Designing a minibinder against 7-carboxy-7-deazaguanine synthase

A phenylalanine sits on a loop of 7-carboxy-7-deazaguanine synthase from Bacteroidota, an aromatic ring flanked by positively charged side chains. This enzyme is our target, and the binder is a helical protein of 63 residues.

Target sequence: MESFLSIQGEGGHQGKTAHFIRLAGCDVGCPWCDVPESWEALDHETRTILDLSKEVQESPAPFVVVTGGEPAMHNLTQLTEVIHEHKRNSHIETSGAYPLSGRWDWICVSPKRFKKPLDSVLQQAHEIKVVIAHRNDLRWALKFTDTGNASTRYFLQPEWSVVDEVMPQILSFMNEHPKWELSLQIHKYIGLP

Starting binder: SLLQAAIDEFERVMARAYNEFLAARAARGGVVTPADRIMEDLFAPAQEVLDEMHRELDRRQQQ

That ring, target Phe114, initially meets binder Met14 and Tyr18 on helix 1 and Phe43, Ala46, Gln47 and Leu50 on helix 2. All structures and binding effects here are computed rather than measured, so read them as predictions. Each mutant edits the working design, the best binder so far, and is compared with it.

1. G30N+E48R changes loop residue Gly30, which grazes target Ser161 and Val162, and helix 2's Glu48, which forms a salt bridge with target Lys143. If built, would this mutant beat the working design? Prediction: probably not; it would fall short. No reliable bound arrangement emerges. Arginine may repel the lysine that glutamate attracts, although this mutant cannot separate the edits.

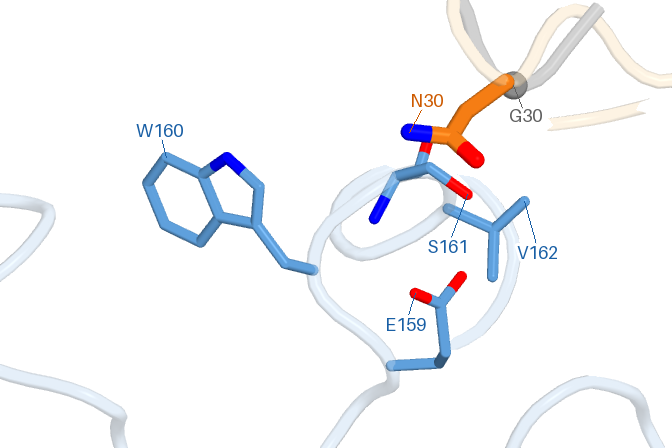
G30N is overlaid on the earlier pose near target Glu159, Trp160, Ser161 and Val162, with the old side chain gray, the new one orange and target residues blue. These views use one predicted model apiece and draw its polar contacts as dashes; only those that persist from model to model count as bonds in the text.

2. I38A trims Ile38, a helix 2 residue with no lasting target contact. Does it give better predicted affinity than the working design? Prediction: no, about equal affinity. Alanine also stays clear of the target, which probably explains the tolerance. Binder Asn19 gains contacts with target Val28, Gly29 and Pro31 to no evident benefit, and the edit is not kept.

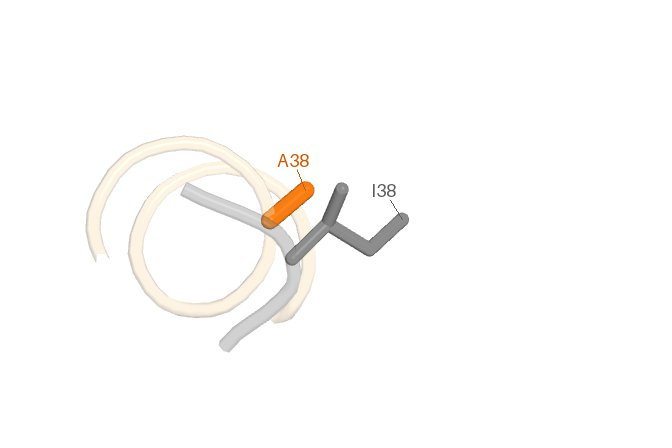
I38A is shown with no target residue near enough to draw.

3. Q47L replaces helix 2's Gln47, which lies against target Phe114 and Trp140 and hydrogen-bonds to the Phe114 backbone. Should we expect better or worse binding? Prediction: much worse; binding drops sharply. The model cannot place this mutant with confidence. Leucine is similar in size but its side chain cannot hydrogen-bond, suggesting that this spot needs a polar group despite its aromatic neighbours.

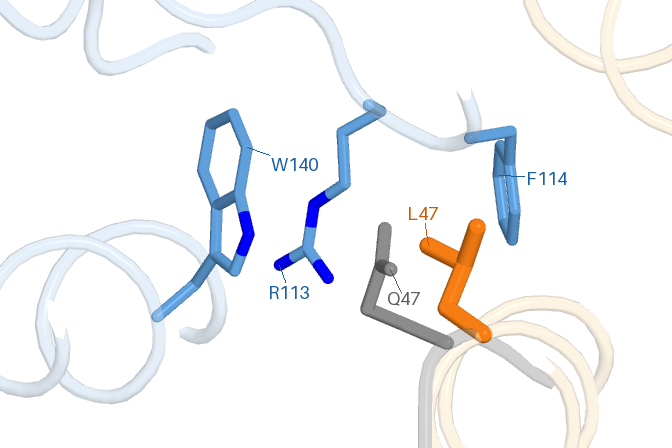
Q47L is overlaid on the earlier pose beside target Arg113, Phe114 and Trp140.

4. A46Q enlarges Ala46, which rests against target Phe114 from helix 2. Can this mutant out-bind the working design? Prediction: no, it falls far short. Its position on the target becomes uncertain. The alanine methyl group probably fits a space beside the ring that is too tight for a long, polar glutamine.

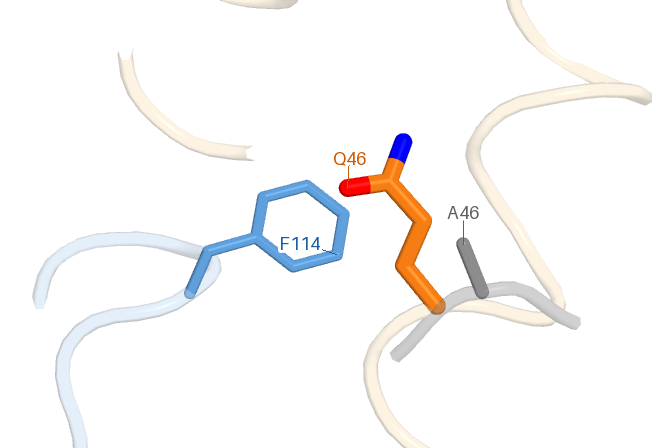
A46Q is overlaid on the earlier pose beside target Phe114.

5. R12E+R37D reverses the charges of helix 1's Arg12, which has no regular target partner, and helix 2's Arg37, which pairs with target Glu165. If built, would it beat the working design? Prediction: most likely, yes. Binder Asp37 hydrogen-bonds to target His134 and forms a salt bridge with Arg135, while binder Glu12 stays unengaged. Other contacts shift, including loss of the bridge from binder Glu11 to target Lys115 and the hydrogen bond from binder Tyr18 to target Asp137. Added negative charge plausibly suits this basic surface, but neither edit is isolated. Both are carried forward.

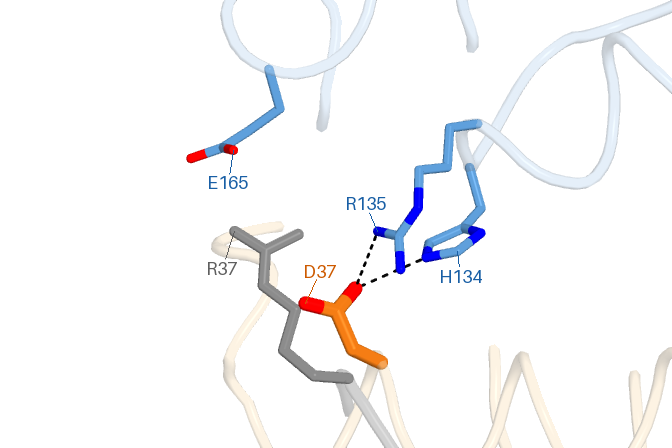
R37D is shown with target His134, Arg135 and Glu165.

6. Y18F+L50I alters helix 1's Tyr18, which touches target Arg113 and Phe114, and helix 2's Leu50, which also touches Phe114. Does the pair improve predicted affinity? Prediction: no, much poorer affinity. Both replacements keep the same partners, so the contacts do not explain the drop. The missing hydroxyl, isoleucine's branching close to the helix backbone, or both could matter.

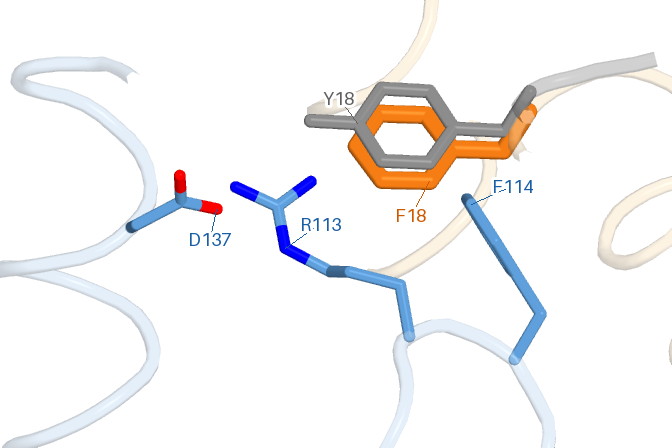
Y18F is shown with target Arg113, Phe114 and Asp137.

7. V31G removes the side chain of Val31, a binder loop residue with no persistent target contact. Is binding expected to get better or worse? Prediction: better; binding improves. Gly31 makes a backbone-to-backbone hydrogen bond with target Ser161, and binder Arg25 gains a salt bridge to target Glu159 and contact with Val162. Glycine's flexibility may let the loop settle against the target. The edit joins the working design.

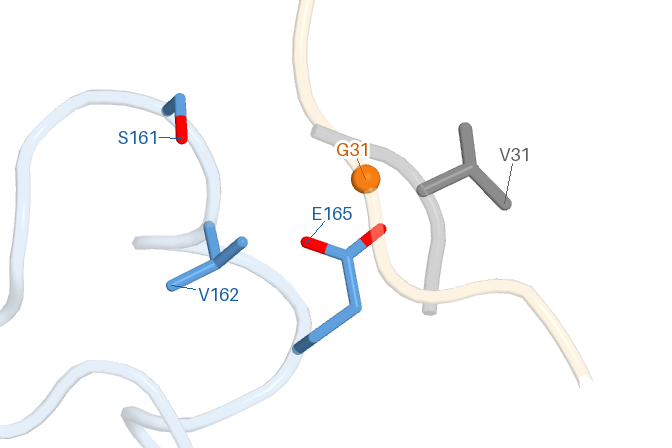
V31G is shown with target Ser161, Val162 and Glu165.

8. D51A replaces helix 2's Asp51, a salt-bridge partner of target Lys143. Can this mutant out-bind the working design? Prediction: no, it falls short. Alanine has no hold on the target, and binder Gln47 loses contact with target Arg113. The lysine apparently benefits from this acid even with binder Glu48 available.

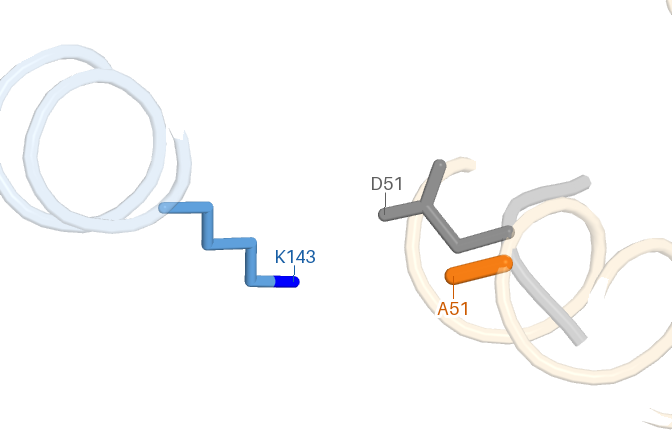
D51A is shown with target Lys143.

9. E11R+E48Q changes helix 1's Glu11, now resting against target Phe114, and helix 2's Glu48, paired with target Lys143. If made, would it bind better than the working design? Prediction: probably not; it would fall far short. No dependable complex emerges. Removing these acids and adding an arginine probably clashes with the site's positive charge, though each edit's share is unknown.

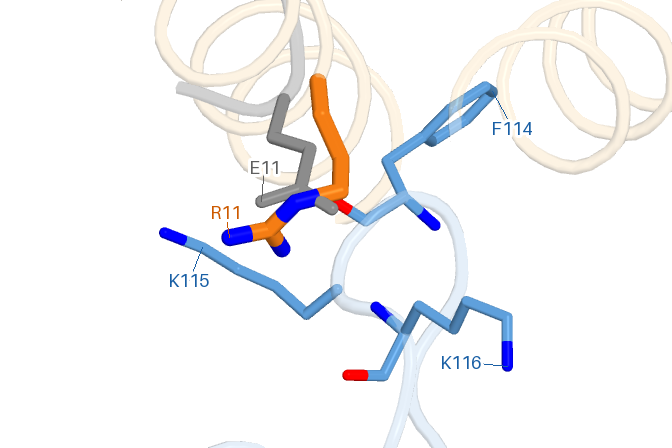
E11R is overlaid on the earlier pose near target Phe114, Lys115 and Lys116.

10. L50Y puts an aromatic ring on helix 2 where Leu50 touches target Phe114. Does it raise predicted affinity? Prediction: yes, better affinity. Tyr50 keeps that contact, reaches target Lys116 and hydrogen-bonds to its backbone. Binder Phe10 now meets target Phe114 and binder Glu11 regains its bridge to target Lys115, while binder Arg25 leaves target Val162. Tyrosine likely helps by combining a broad surface with a polar tip. The edit is carried forward.

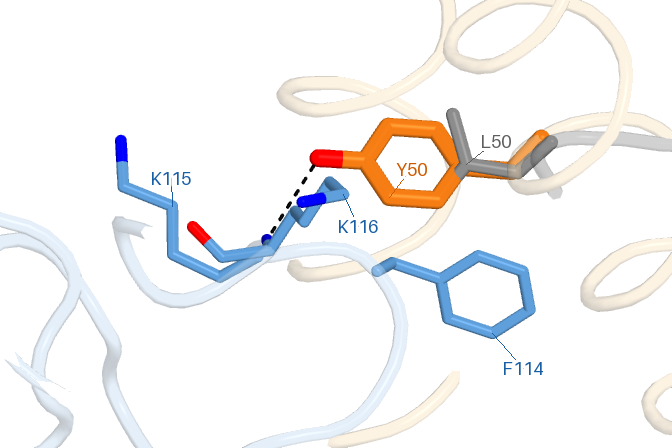
L50Y is shown with target Phe114, Lys115 and Lys116.

11. R25P replaces helix 1's Arg25, which leans on target Ala133 and hydrogen-bonds to its backbone. Before ordering this mutant, should we expect better or worse binding? Prediction: far worse. Proline does not engage the target, and binder Gly31 and Val32 lose their contacts with target Ser161, Val162 and Glu165. New contacts from binder Asp36 and Met39 do not compensate. Besides removing the arginine, proline probably distorts the helix and displaces the following loop.

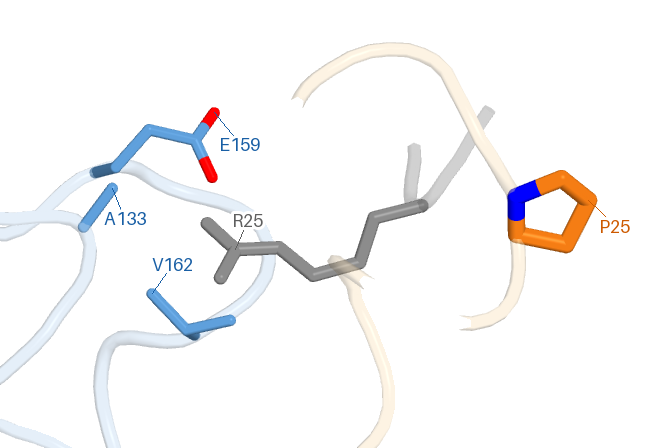
R25P is shown with target Ala133, Glu159 and Val162.

12. Y18L swaps out the helix 1 ring that lies against target Arg113 and Phe114. Can this mutant out-bind the working design? Prediction: no, it falls short. Leucine touches the same residues, while binder Arg25 shifts its packing from target Ala133 to Val162. These contacts offer little explanation; perhaps tyrosine's flat, hydroxyl-bearing ring fits more closely.

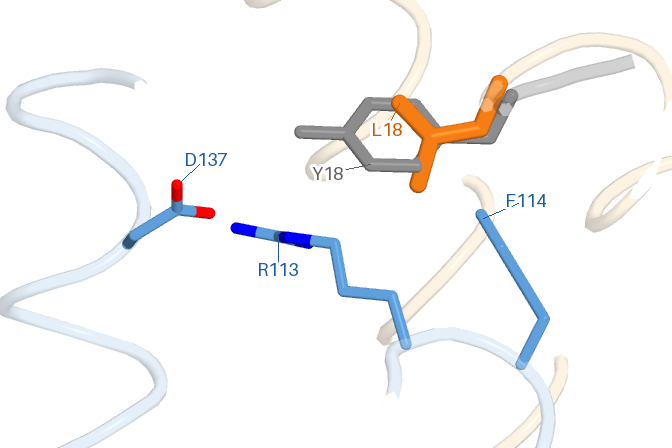
Y18L is shown with target Arg113, Phe114 and Asp137.

13. G30N, now alone, changes the loop glycine that just brushes target Ser161. If built, would it beat the working design? Prediction: probably not; they would be even. Asn30 only skims target Glu165, and binder Gly31 loses its hydrogen bond to target Ser161, so that bond seems dispensable. The tie points toward E48R as the problem in mutant 1, although the surrounding design has since changed. Glycine stays.

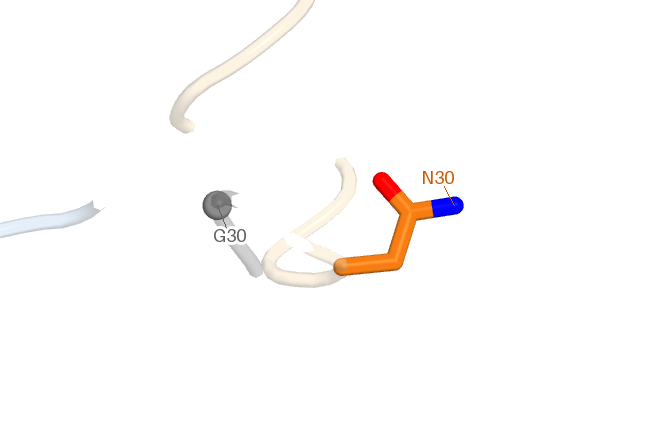
G30N is shown with the old binder overlaid on the new pose and no target residue near enough to draw.

14. D37A removes the helix 2 carboxylate that hydrogen-bonds to target His134 and pairs with Arg135. Does it improve predicted affinity? Prediction: no, much poorer affinity. Alanine loses both interactions, and although binder Asp41 takes up target Arg135, that is not enough. This supports the inference that Asp37 itself contributes to the gain in mutant 5.

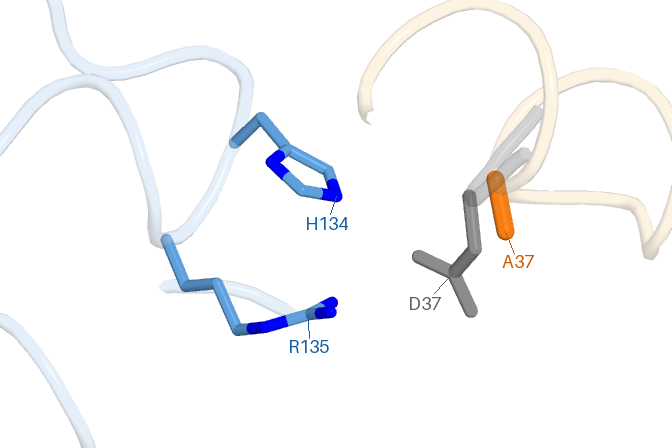
D37A is shown with target His134 and Arg135.

15. Q47D puts a shorter, acidic residue in place of helix 2's Gln47, which touches target Arg113, Phe114 and Trp140 and hydrogen-bonds to the Phe114 backbone. Is binding expected to be better or worse? Prediction: worse; binding drops. Asp47 still touches target Phe114 and gains a salt bridge to Arg113, but loses the backbone bond and Trp140. Binder Glu48 also parts from target Lys143. Reach and hydrogen bonding seem to matter more here than charge pairing.

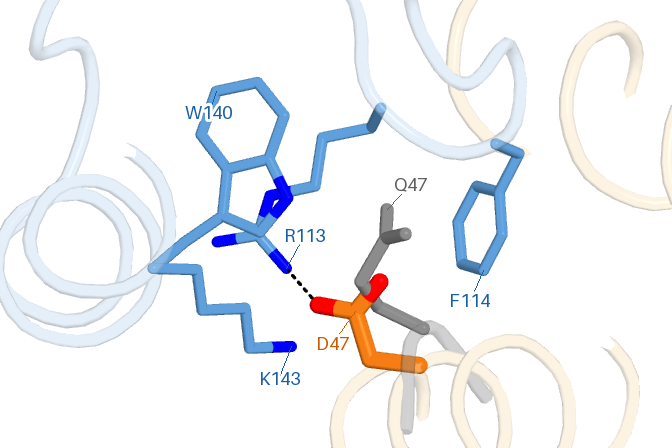
Q47D is shown with target Arg113, Phe114, Trp140 and Lys143.

16. E11D+L22M edits helix 1 at Glu11, salt-bridged to target Lys115, and Leu22, nestled against target Pro31 and Trp32. Can the pair out-bind the working design? Prediction: no, it falls far short. Binder Asp11 only grazes target Phe114 and Lys115, and binder Met22 meets target Ala133 instead. The shorter acid may not reach its partner, and methionine may leave a useful hydrophobic patch uncovered; either could be responsible.

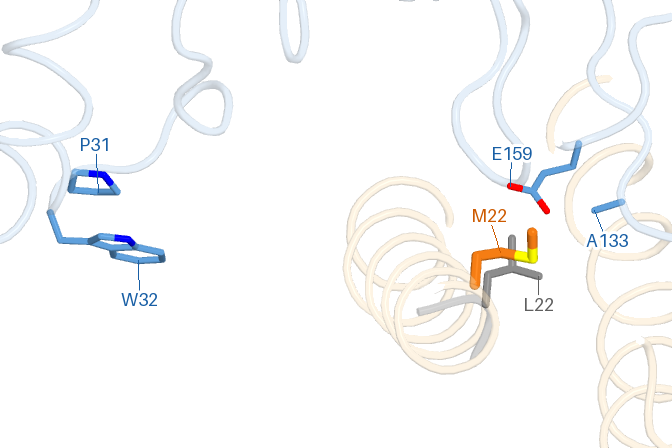
L22M is shown with target Pro31, Trp32, Ala133 and Glu159.

17. N19D adds a charge at helix 1's Asn19, which hydrogen-bonds to the backbone of target Val28 and lies along Gly29, Cys30 and Pro31. If made, would it beat the working design? Prediction: probably not; the two would be level. Aspartate keeps none of those contacts, suggesting that they contribute little. The edit is not kept.

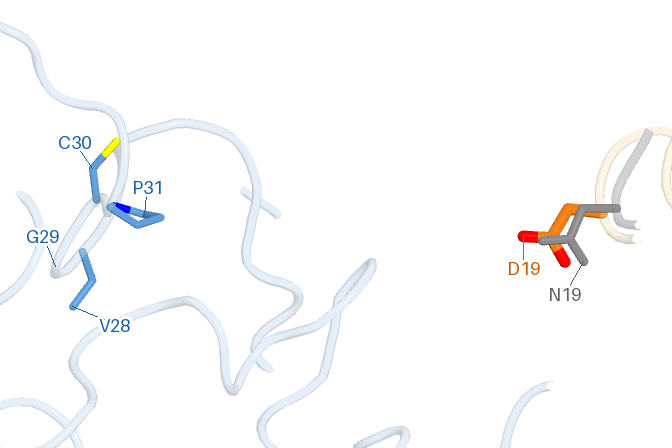
N19D is shown with target Val28, Gly29, Cys30 and Pro31.

18. E40M+Q47E edits helix 2. Binder Glu40 touches target His134, hydrogen-bonds through its backbone to Asn136 and sits near the like-charged Asp137; binder Gln47 meets target Arg113, Phe114 and Trp140. Does the pair raise predicted affinity? Prediction: no, poorer affinity. The methionine rests on target His134 and Asn136, and the new glutamate keeps glutamine's contacts, backbone hydrogen bond included, while adding a bridge to target Arg113. Binder positions 40 and 41 lose their hydrogen bonds to target Asn136. That loss may matter, or charged glutamate may imitate glutamine poorly because it cannot donate a hydrogen bond.

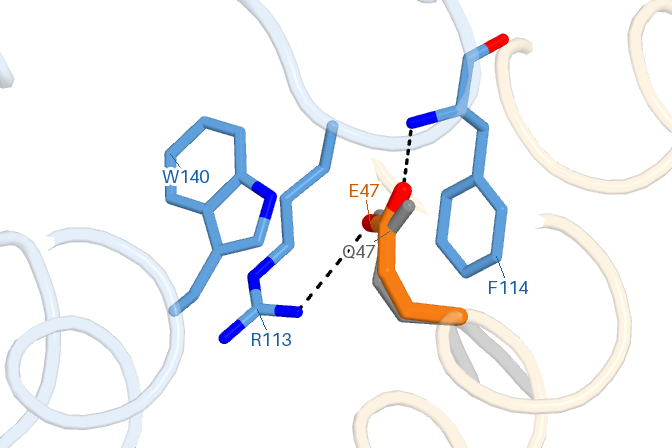
Q47E is shown with target Arg113, Phe114 and Trp140.

The best design overall is mutant 10, carrying R12E+V31G+R37D+L50Y. It is predicted to bind far better than the starting binder, and its interface is modelled with confidence.

Final binder: SLLQAAIDEFEEVMARAYNEFLAARAARGGGVTPADDIMEDLFAPAQEVYDEMHRELDRRQQQ

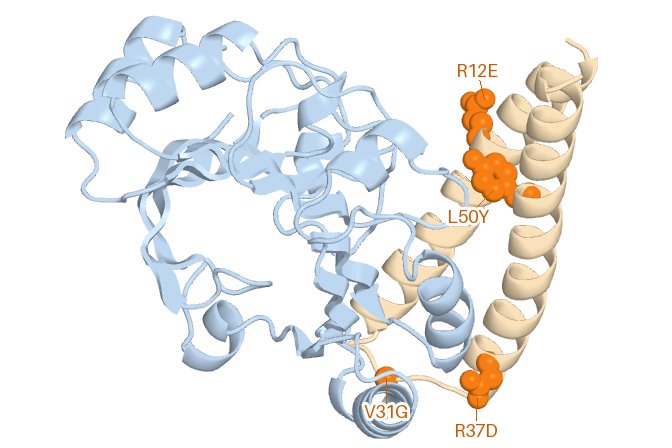
The final complex shows the target in pale blue and the binder in pale orange, with side chains that differ from the start as orange spheres.

The predictions favor a binder that closely surrounds target Phe114, using binder Phe10, Met14, Tyr18, Phe43, Ala46, Gln47 and Tyr50. Within that group, they prefer a small residue at 46, neutral glutamine at 47 and tyrosine at both 18 and 50. Positions 10, 14 and 43 offer hydrophobic contact but are untested.

Around this core, the predictions favor acids facing the target's basic residues: binder Asp37 for target His134 and Arg135, and binder Asp51 for target Lys143. Binder Glu48 and Glu11, facing target Lys143 and Lys115, probably help too, as may binder Leu22, though the evidence for each comes from paired edits. Arginine at binder position 25 and a flexible glycine at 31 suit the region around target Ala133 and Ser161, while positions 19, 30 and 38 tolerate the single edits tried.

The predictions argue against proline at 25, bulk at 46, leucine or an acid at 47, and trading interface acids for neutral or positive side chains. A new salt bridge is no guarantee of better predicted binding when it costs the fit and hydrogen bonds already in place.